Mutating a minibinder against a MobA-like NTP transferase domain

The target is a MobA-like NTP transferase domain-containing protein from Cytophagales.

Target sequence: MGESKQLLLIRGKPLLQHILEITLTAGTGEVVVVLGANEGAHRSLVESTNAQIVFNPHWESGIGSSIKAGLNYINKHLANSSAIIISVCDQPYLTSSHFKTLVNIYLTSHKKIVASSYKNILGVPALFDQALFEVLAKIDDSDGAKSVIKKHADDVVGVPFPFGDIDLDTREDYDTFNQ

Starting binder sequence: QRAGFSFRPNRELHEELTRFFRSASPEEREAVIEAFKEQFGIDLEFDPETGDLFFLYPGNVKLLIAVN

Predicted structure:
């Protein structure tokens, strides 16, 4: 697609706006949106909400640089985080209930990582206990949250995320979702 | 708010409260929700369509959305 897929309309609203609303509705804590490519267009959608905005000028280095930028902001400006959930904005079937489930499994399982399970893999959205913040702060720019999940497998519990493997990569995927 | 959680349910308590909410009247649900908010600062949310009960701790779990 020659345009940001995060701006394509999902049931009458941009994908980014849809995901942001779902995330804010979960009500677990402050939402930090780390912007990179197309920052200007994305910022205009986020500024109307209560979400915190971080621009990562090193976004071309990879998702790990954006995770580190967001975590640094949280540590500097938002107090007393017991955990963070790392998510992306291209999983259209995400629900507020899924975020709530991640938190509740974290509380009851005593595991330090609660990951989403789809297609026999563990991935995002994933919750990380504060014990893992130093690990996340030191990931390579090209790495993502999944690499940390794999390296800490003994401290991970999975939560089913139906259709979590689906993202909107093409116009056809987008048209199918909007039906 | 302080680091950590003021009250942390074990699995048995979570299951027991879930069973209670599934059979309780709307008035009984409201009373328990109010009590948890008052005593522990915890928001209980019950979804009557799924029968799921959630413990929510306002502000303790930040969400980071990475947009590429």
């Amino acid at each position: 697609m020659g345009e940001s897929k995060q701006l394509l309309l999902i049931r009458g609203k941009p994908l980014l706006q849809h995901i942001l609303e779902i995330t804010l509705t979960a009500g677990t804590g402050e939402v930090v949106v780390v912007l990179g490519a197309n920052e200007g267009a994305h910022r205009s959608l986020v500024e109307s909400t209560n979400a915190q905005i971080v621009f990562n000028p090193h976004w071309e280095s990879g998702i790990g640089s954006s995770i580190k930028a967001g975590l640094n902001y949280i540590n500097k400006h938002l107090a007393n985080s017991s955990a963070i959930i790392i998510s992306v904005c291209d999983q259209p079937y995400l629900t507020s209930s899924h975020f709530k489930t991640l938190v509740n499994i974290y509380l009851t399982s005593h595991k330090k990582i609660v990951a989403s399970s789809y297609k026999n893999i563990l991935g995002v959205p994933a919750l990380f206990d504060q014990a893992l913040f130093e690990v996340l702060a030191k990931i390579d720019d090209s790495d993502g949250a999944k690499s940390v999940i794999k390296k800490h497998a003994d401290d991970v519990v999975g939560v089913p995320f139906p259709f979590g493997d689906i993202d909107l990569d093409t116009r056809e995927d987008y048209d199918t979702f909007n039906q | 708010q302080r680091a950590g959680f003021s009250f942390r349910p074990n699995r048995e308590l979570h299951e027991e409260l879930t069973r209670f909410f599934r059979s309780a009247s709307p008035e009984e649900r409201e009373a328990v929700i109010e009590a948890f908010k008052e005593q522990f600062g915890i928001d209980l949310e019950f979804d009557p369509e799924t029968g799921d009960l959630f413990f929510l701790y306002p502000g303790n779990v930040k969400l980071l959305i990475a947009v590429n």

Every structure and binding outcome described here is a computational prediction, not a measurement.

The first design mutates I to M at position 65, in the binder's third strand, and is expected to bind about as well as the start. Isoleucine rests against target T23, V31, V33 and V88. Methionine trades V31 and V33 for I19, L20 and C89, and keeps the backbone hydrogen bonds to target V32 and V34. One nonpolar fit seems as good as the other, and the start remains the running best.

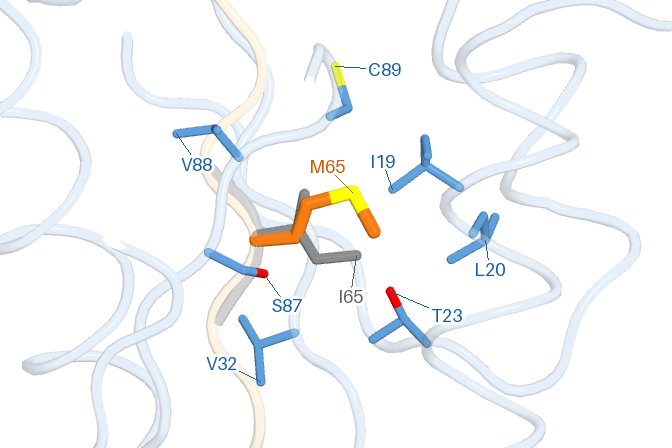
I to M at position 65 near target I19, L20, T23 and C89, with the old side chain gray, the new one orange and target residues blue. Here and below, any dashes link polar atoms that lie close in one sampled model; the description keeps to bonds found in a majority of the models.

With K to S at position 62, in the same strand, predicted binding is essentially unchanged. Lysine forms a salt bridge with target E30 and lies along I74 and L78. Serine loses E30 and L78 but retains I74, a hydrogen bond to S81 and backbone bonds to A83 and I85. The salt bridge appears dispensable, though the mutation is not kept.

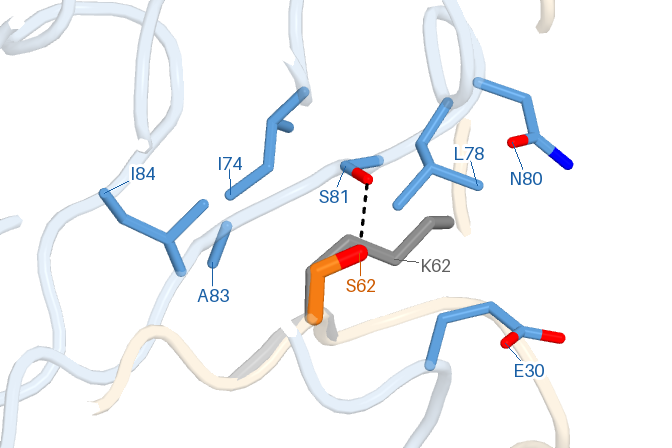
K to S at position 62, with target E30, I74, L78 and S81.

Combining F to V at position 55 with L to Y at position 64 gives what is expected to be a much weaker binder. In the running best, binder F55 in the second strand makes a backbone hydrogen bond to target N104, and binder L64 in the third nestles against target V34, G70 and I74. The mutant cannot be placed reliably on the target. Tyrosine may be too bulky, but either mutation could be responsible, and both are dropped.

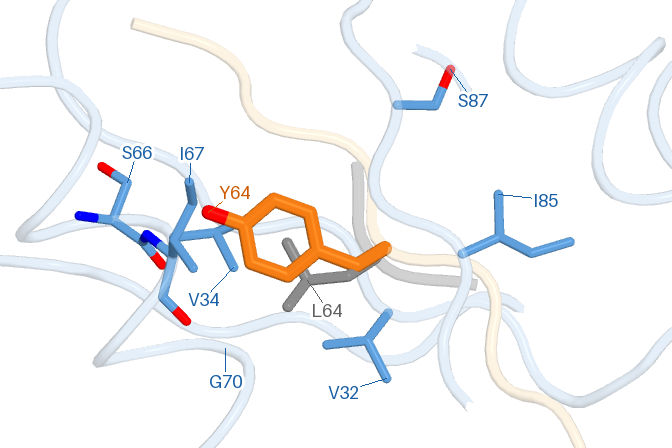
L to Y at position 64, with target V32, V34, I67 and G70.

A design with R to V at position 8 and F to T at position 54 is expected to be a weaker binder. The binder's loop arginine donates hydrogen bonds to the backbone of target Y106 and L107, while its second-strand phenylalanine covers target K100, T101 and N104. Valine has no side-chain donor and threonine offers less surface, so either could matter. The mutant's placement is too uncertain to show new contacts, and it is set aside.

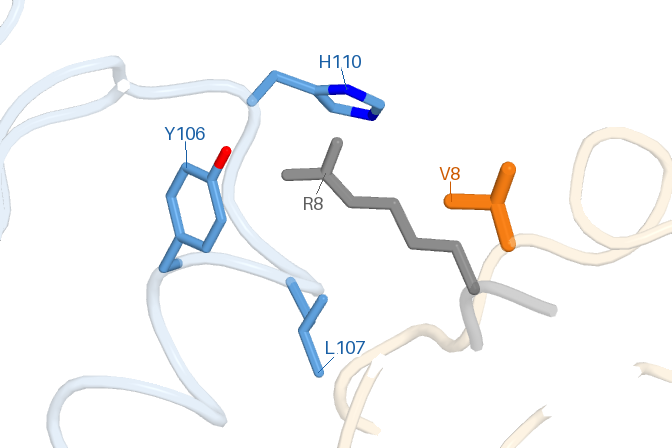
R to V at position 8, with target Y106, L107 and H110.

Mutating N to R at position 60, in the loop before the third strand, yields a design expected to be a much stronger binder. Asparagine makes backbone hydrogen bonds with target T28 and S82. With arginine, these go to S82 and A83, and the residue leans on N80. Elsewhere, binder P9, F55 and L56 pick up target H110, T108 and V103, respectively, while binder F5 loses S82 and Y106. The gain may come from a resettling of the loop and its surroundings more than from the charge. This becomes the running best.

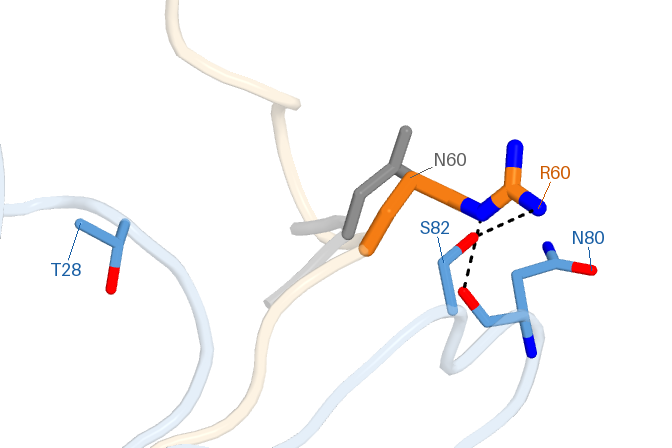
N to R at position 60, with target T28, N80 and S82.

K to R at position 37 leaves expected binding about where it was. Neither side chain makes a lasting contact with the target from this spot in the binder's second helix, and the charge is conserved. Lysine stays.

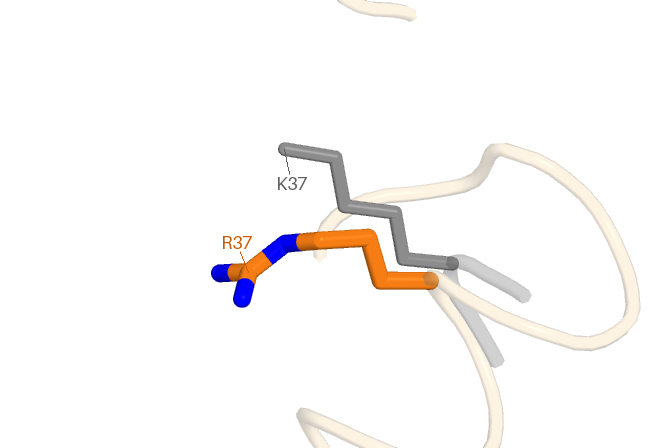
K to R at position 37, with no target residue close enough to draw.

The design with L to T at position 56, in the second strand, is expected to be neither a stronger nor a weaker binder. Leucine sits against target K100 and V103, whereas threonine only grazes V103 and L107. Binder I42 gains contact with target L107, which may offset the loss. Leucine is retained.

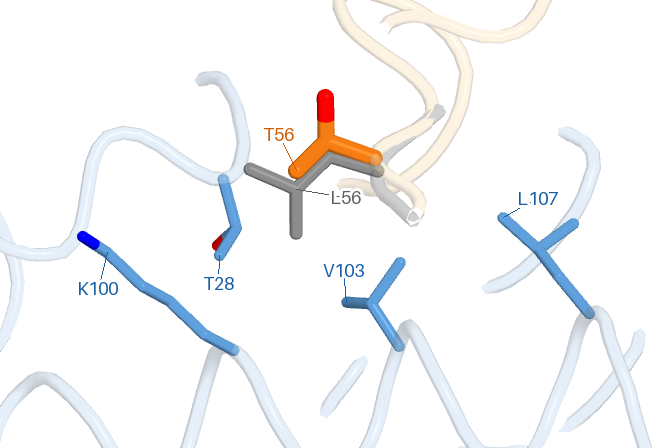
L to T at position 56, with target K100, V103 and L107.

A stronger binder is expected from S to D at position 6, in the binder's opening loop. Neither residue touches the target consistently. Elsewhere, binder E45 gains side-chain packing with target K100, and binder K62 gains a hydrogen bond to S81 while losing its salt bridge to E30. These shifts do not clearly explain the improvement. The new running best carries D6 alongside R60.

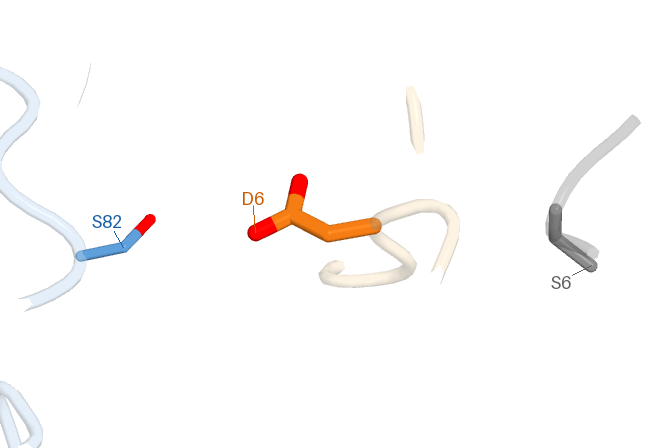
S to D at position 6 near target S82, with the old binder laid onto the new pose.

L to K at position 53, in the second strand, is expected to make a much weaker binder. Both residues merely brush target N104, yet binder H14 loses its hydrogen bond to N104 and binder F54 loses target T101. Leucine may support the binder's own fold, which a charged residue could disturb. The mutation is discarded.

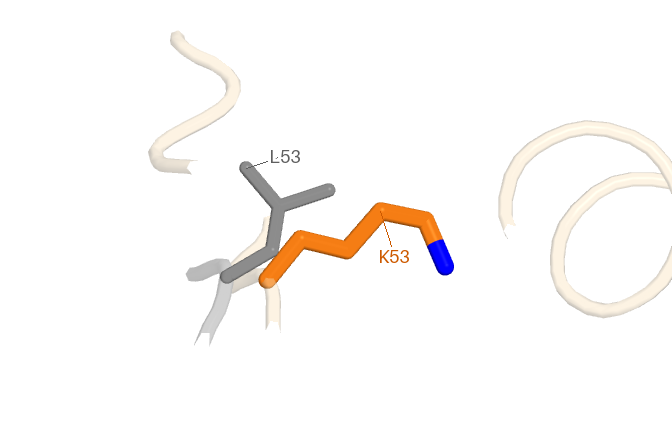
L to K at position 53, with no target residue close enough to draw.

The next design pairs L to V at position 56 with L to F at position 64, and is expected to be a far weaker binder. Valine leaves target K100 and V103 and only skims G27. Phenylalanine keeps the backbone bonds to target I85 and S87 but exchanges V34 and I74 for V32, I84 and I86. Since threonine, similar in shape to valine, is tolerated at 56, the ring is the likelier cause, although this is not tested separately. Neither is kept.

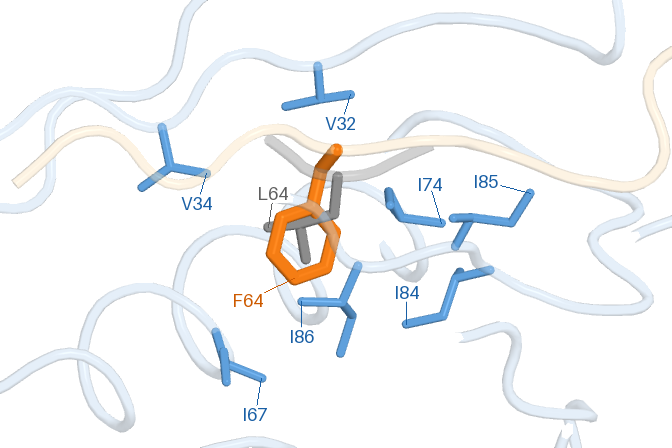
L to F at position 64, with target V32, V34, I74, I84 and I86.

When R to H at position 11 accompanies L to W at position 64, a much weaker binder is again expected. Position 11, in the first helix, has only a glancing contact with target T108 before and after. Tryptophan loses target I74, reaches I86 and hydrogen bonds to the backbone of S66, while binder A66 loses target I63. Crowding by the ring is plausible, but histidine may contribute too. The running best stands.

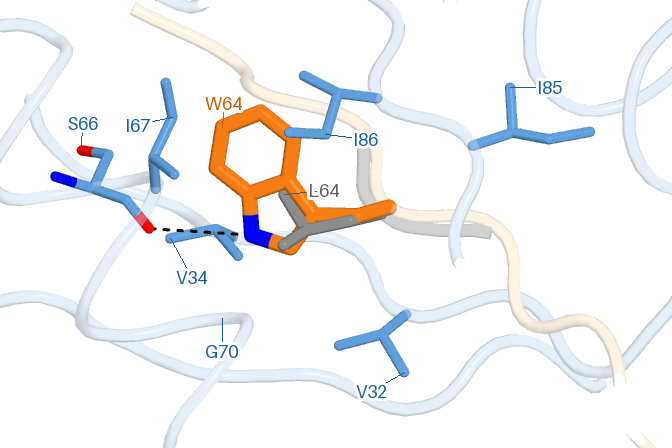
L to W at position 64, with target V34, S66, I67, G70 and I86.

Shortening I to V at position 65 makes little difference to predicted binding. Of isoleucine's side-chain partners, target T23, V31, V33 and V88, valine holds only V33, but the backbone bonds to V32 and V34 survive. As with methionine, strand pairing seems to matter more here than exact size. Isoleucine stays.

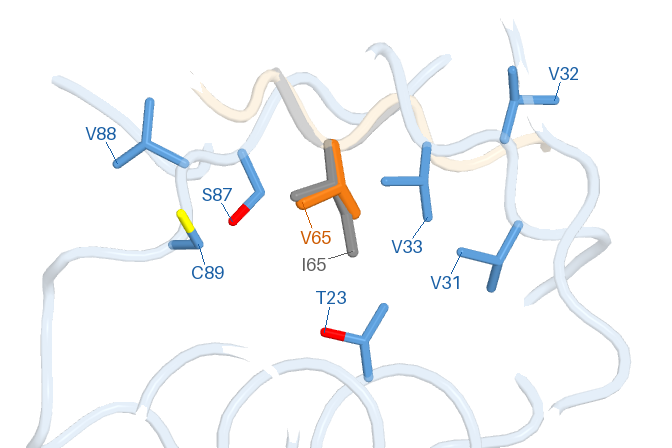
I to V at position 65, with target T23, V31, V33 and V88.

Enlarging A to L at position 66, also in the third strand, gives a design expected to bind comparably. Alanine touches target I63 and bonds to the S87 backbone. Leucine adds target V34, S66, I67 and I86, while binder I65 loses V31. There seems to be room, but filling it brings no predicted advantage, so alanine remains.

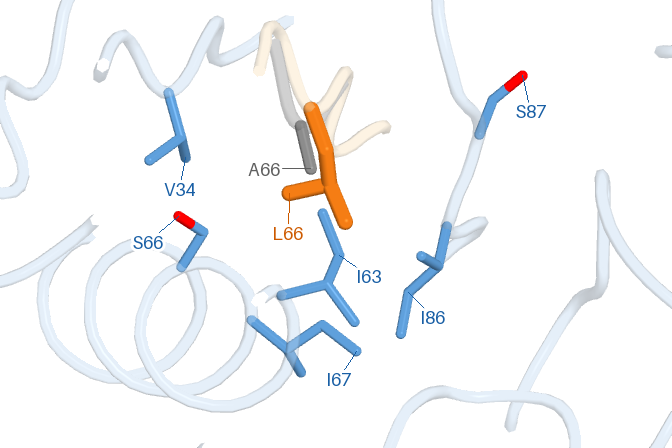
A to L at position 66, with target V34, I63, S66, I67 and I86.

Y to Q at position 57 together with V to I at position 61 is expected to produce a stronger binder. In the loop, glutamine keeps tyrosine's contact with target L107. At the start of the third strand, isoleucine keeps valine's contacts with target I85 and V103 and adds Y106. Its extra carbon may fill this hydrophobic patch better, though the two mutations' effects cannot be separated. Both enter the running best.

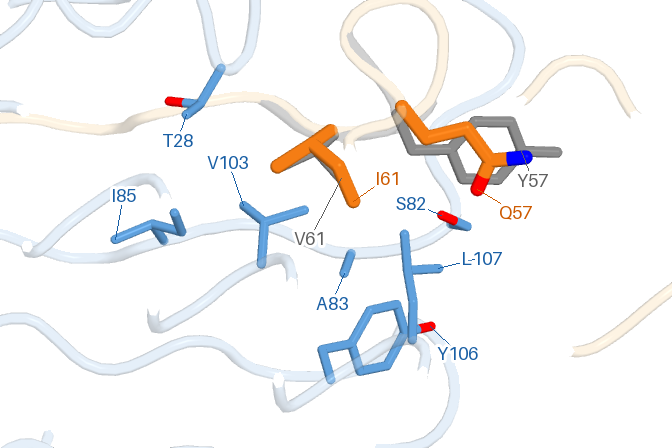
V to I at position 61 and Y to Q at position 57, with target I85, V103, Y106 and L107.

On its own, L to R at position 64 is expected to give a weaker binder. Arginine gains hydrogen bonds to target S66 and the S87 backbone but loses I74, and binder A66 again loses target I63. Those bonds probably do not repay placing a long, charged group among nonpolar residues. Like the aromatics tried here, arginine is larger than leucine, which is retained.

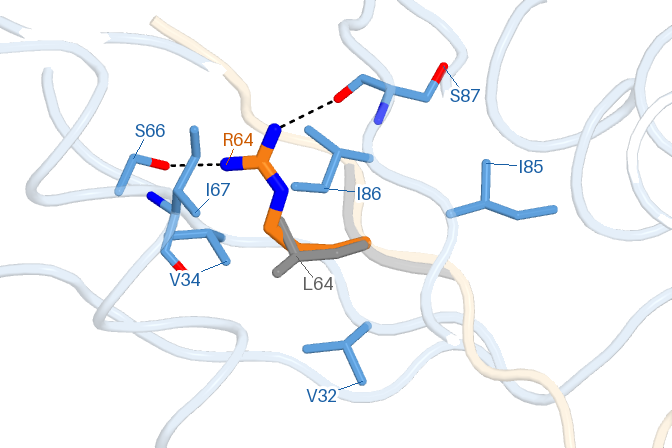
L to R at position 64, with target V34, S66, I67 and S87.

With F to M at position 55 and R to T at position 60, expected binding holds roughly level. Methionine keeps the backbone bond to target N104 but gives up L107 and T108. Threonine loses target N80, keeps the backbone bond to S82 and adds further hydrogen bonding there. Arginine thus seems not to be uniquely required, and, like it, threonine lacks asparagine's bond to target T28. The pair is not adopted.

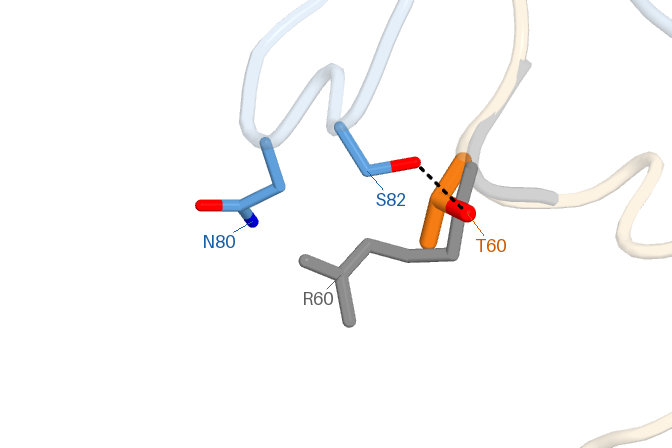
R to T at position 60, with target N80 and S82.

L to D at position 56 plus K to H at position 62 is expected to be a much weaker binder. Aspartate abandons target K100 and V103 for T28. Histidine still meets target E30, I74 and L78, but hydrogen bonds to the E30 backbone instead of S81. A charge may suit the surface near target V103 poorly, or the ring may be awkward where lysine and serine both fit. Both mutations are dropped.

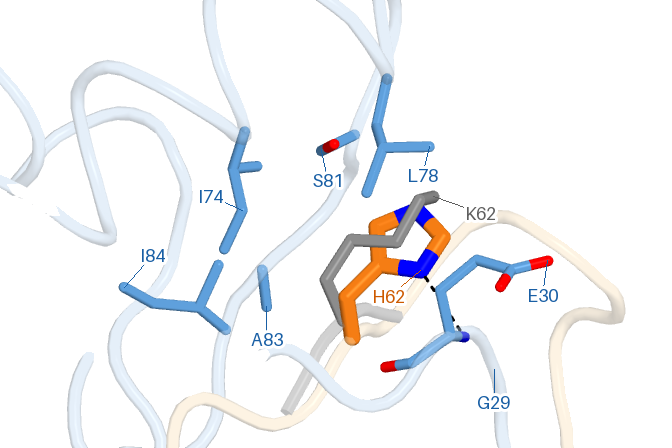
K to H at position 62, with target E30, I74, L78 and S81.

The overall best design carries S to D at position 6, Y to Q at position 57, N to R at position 60 and V to I at position 61. Its interface is confidently predicted, and it is expected to be a much stronger binder than the start.

Final binder sequence: QRAGFDFRPNRELHEELTRFFRSASPEEREAVIEAFKEQFGIDLEFDPETGDLFFLQPGRIKLLIAVN

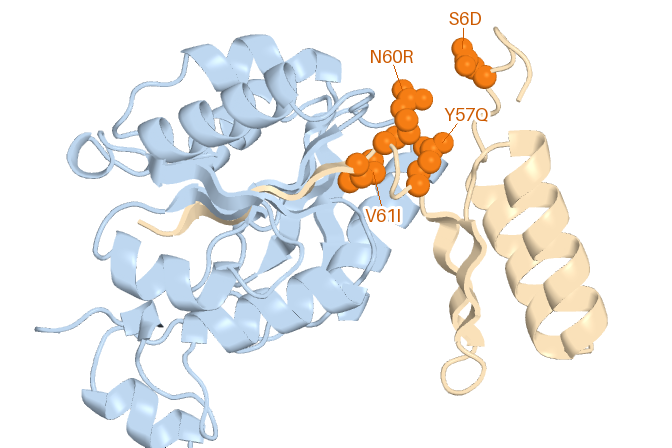
The final complex, with the target pale blue, the binder pale orange and side chains that differ from the start as orange spheres.

For this target, the predictions favor a binder strand, positions 61 to 67, that pairs with target E30 to G36 on one side and A83 to S87 on the other. Its side chains are mostly nonpolar: isoleucine at 61 against target I85, V103 and Y106, leucine at 63 against target V31 and F99, and leucine at 64 against target V34, I67, G70 and I74. Position 65 accepts isoleucine, methionine or valine, 66 accepts alanine or leucine, and 62 accepts lysine or serine. In the preceding loop, arginine at 60 is favored over asparagine, and threonine may also serve.

The best design also covers the target helix from K100 to T108 with binder F54, F55, L56 and Q57, supported by a salt bridge from E45 and hydrogen bonds from R8 and H14. Aspartate at 6 is favored for reasons the contacts leave unclear. The predictions argue against lysine at 53 and arginine at 64 and, less certainly because they come with other mutations, against aromatic rings at 64 and the pairs V8 with T54 and D56 with H62.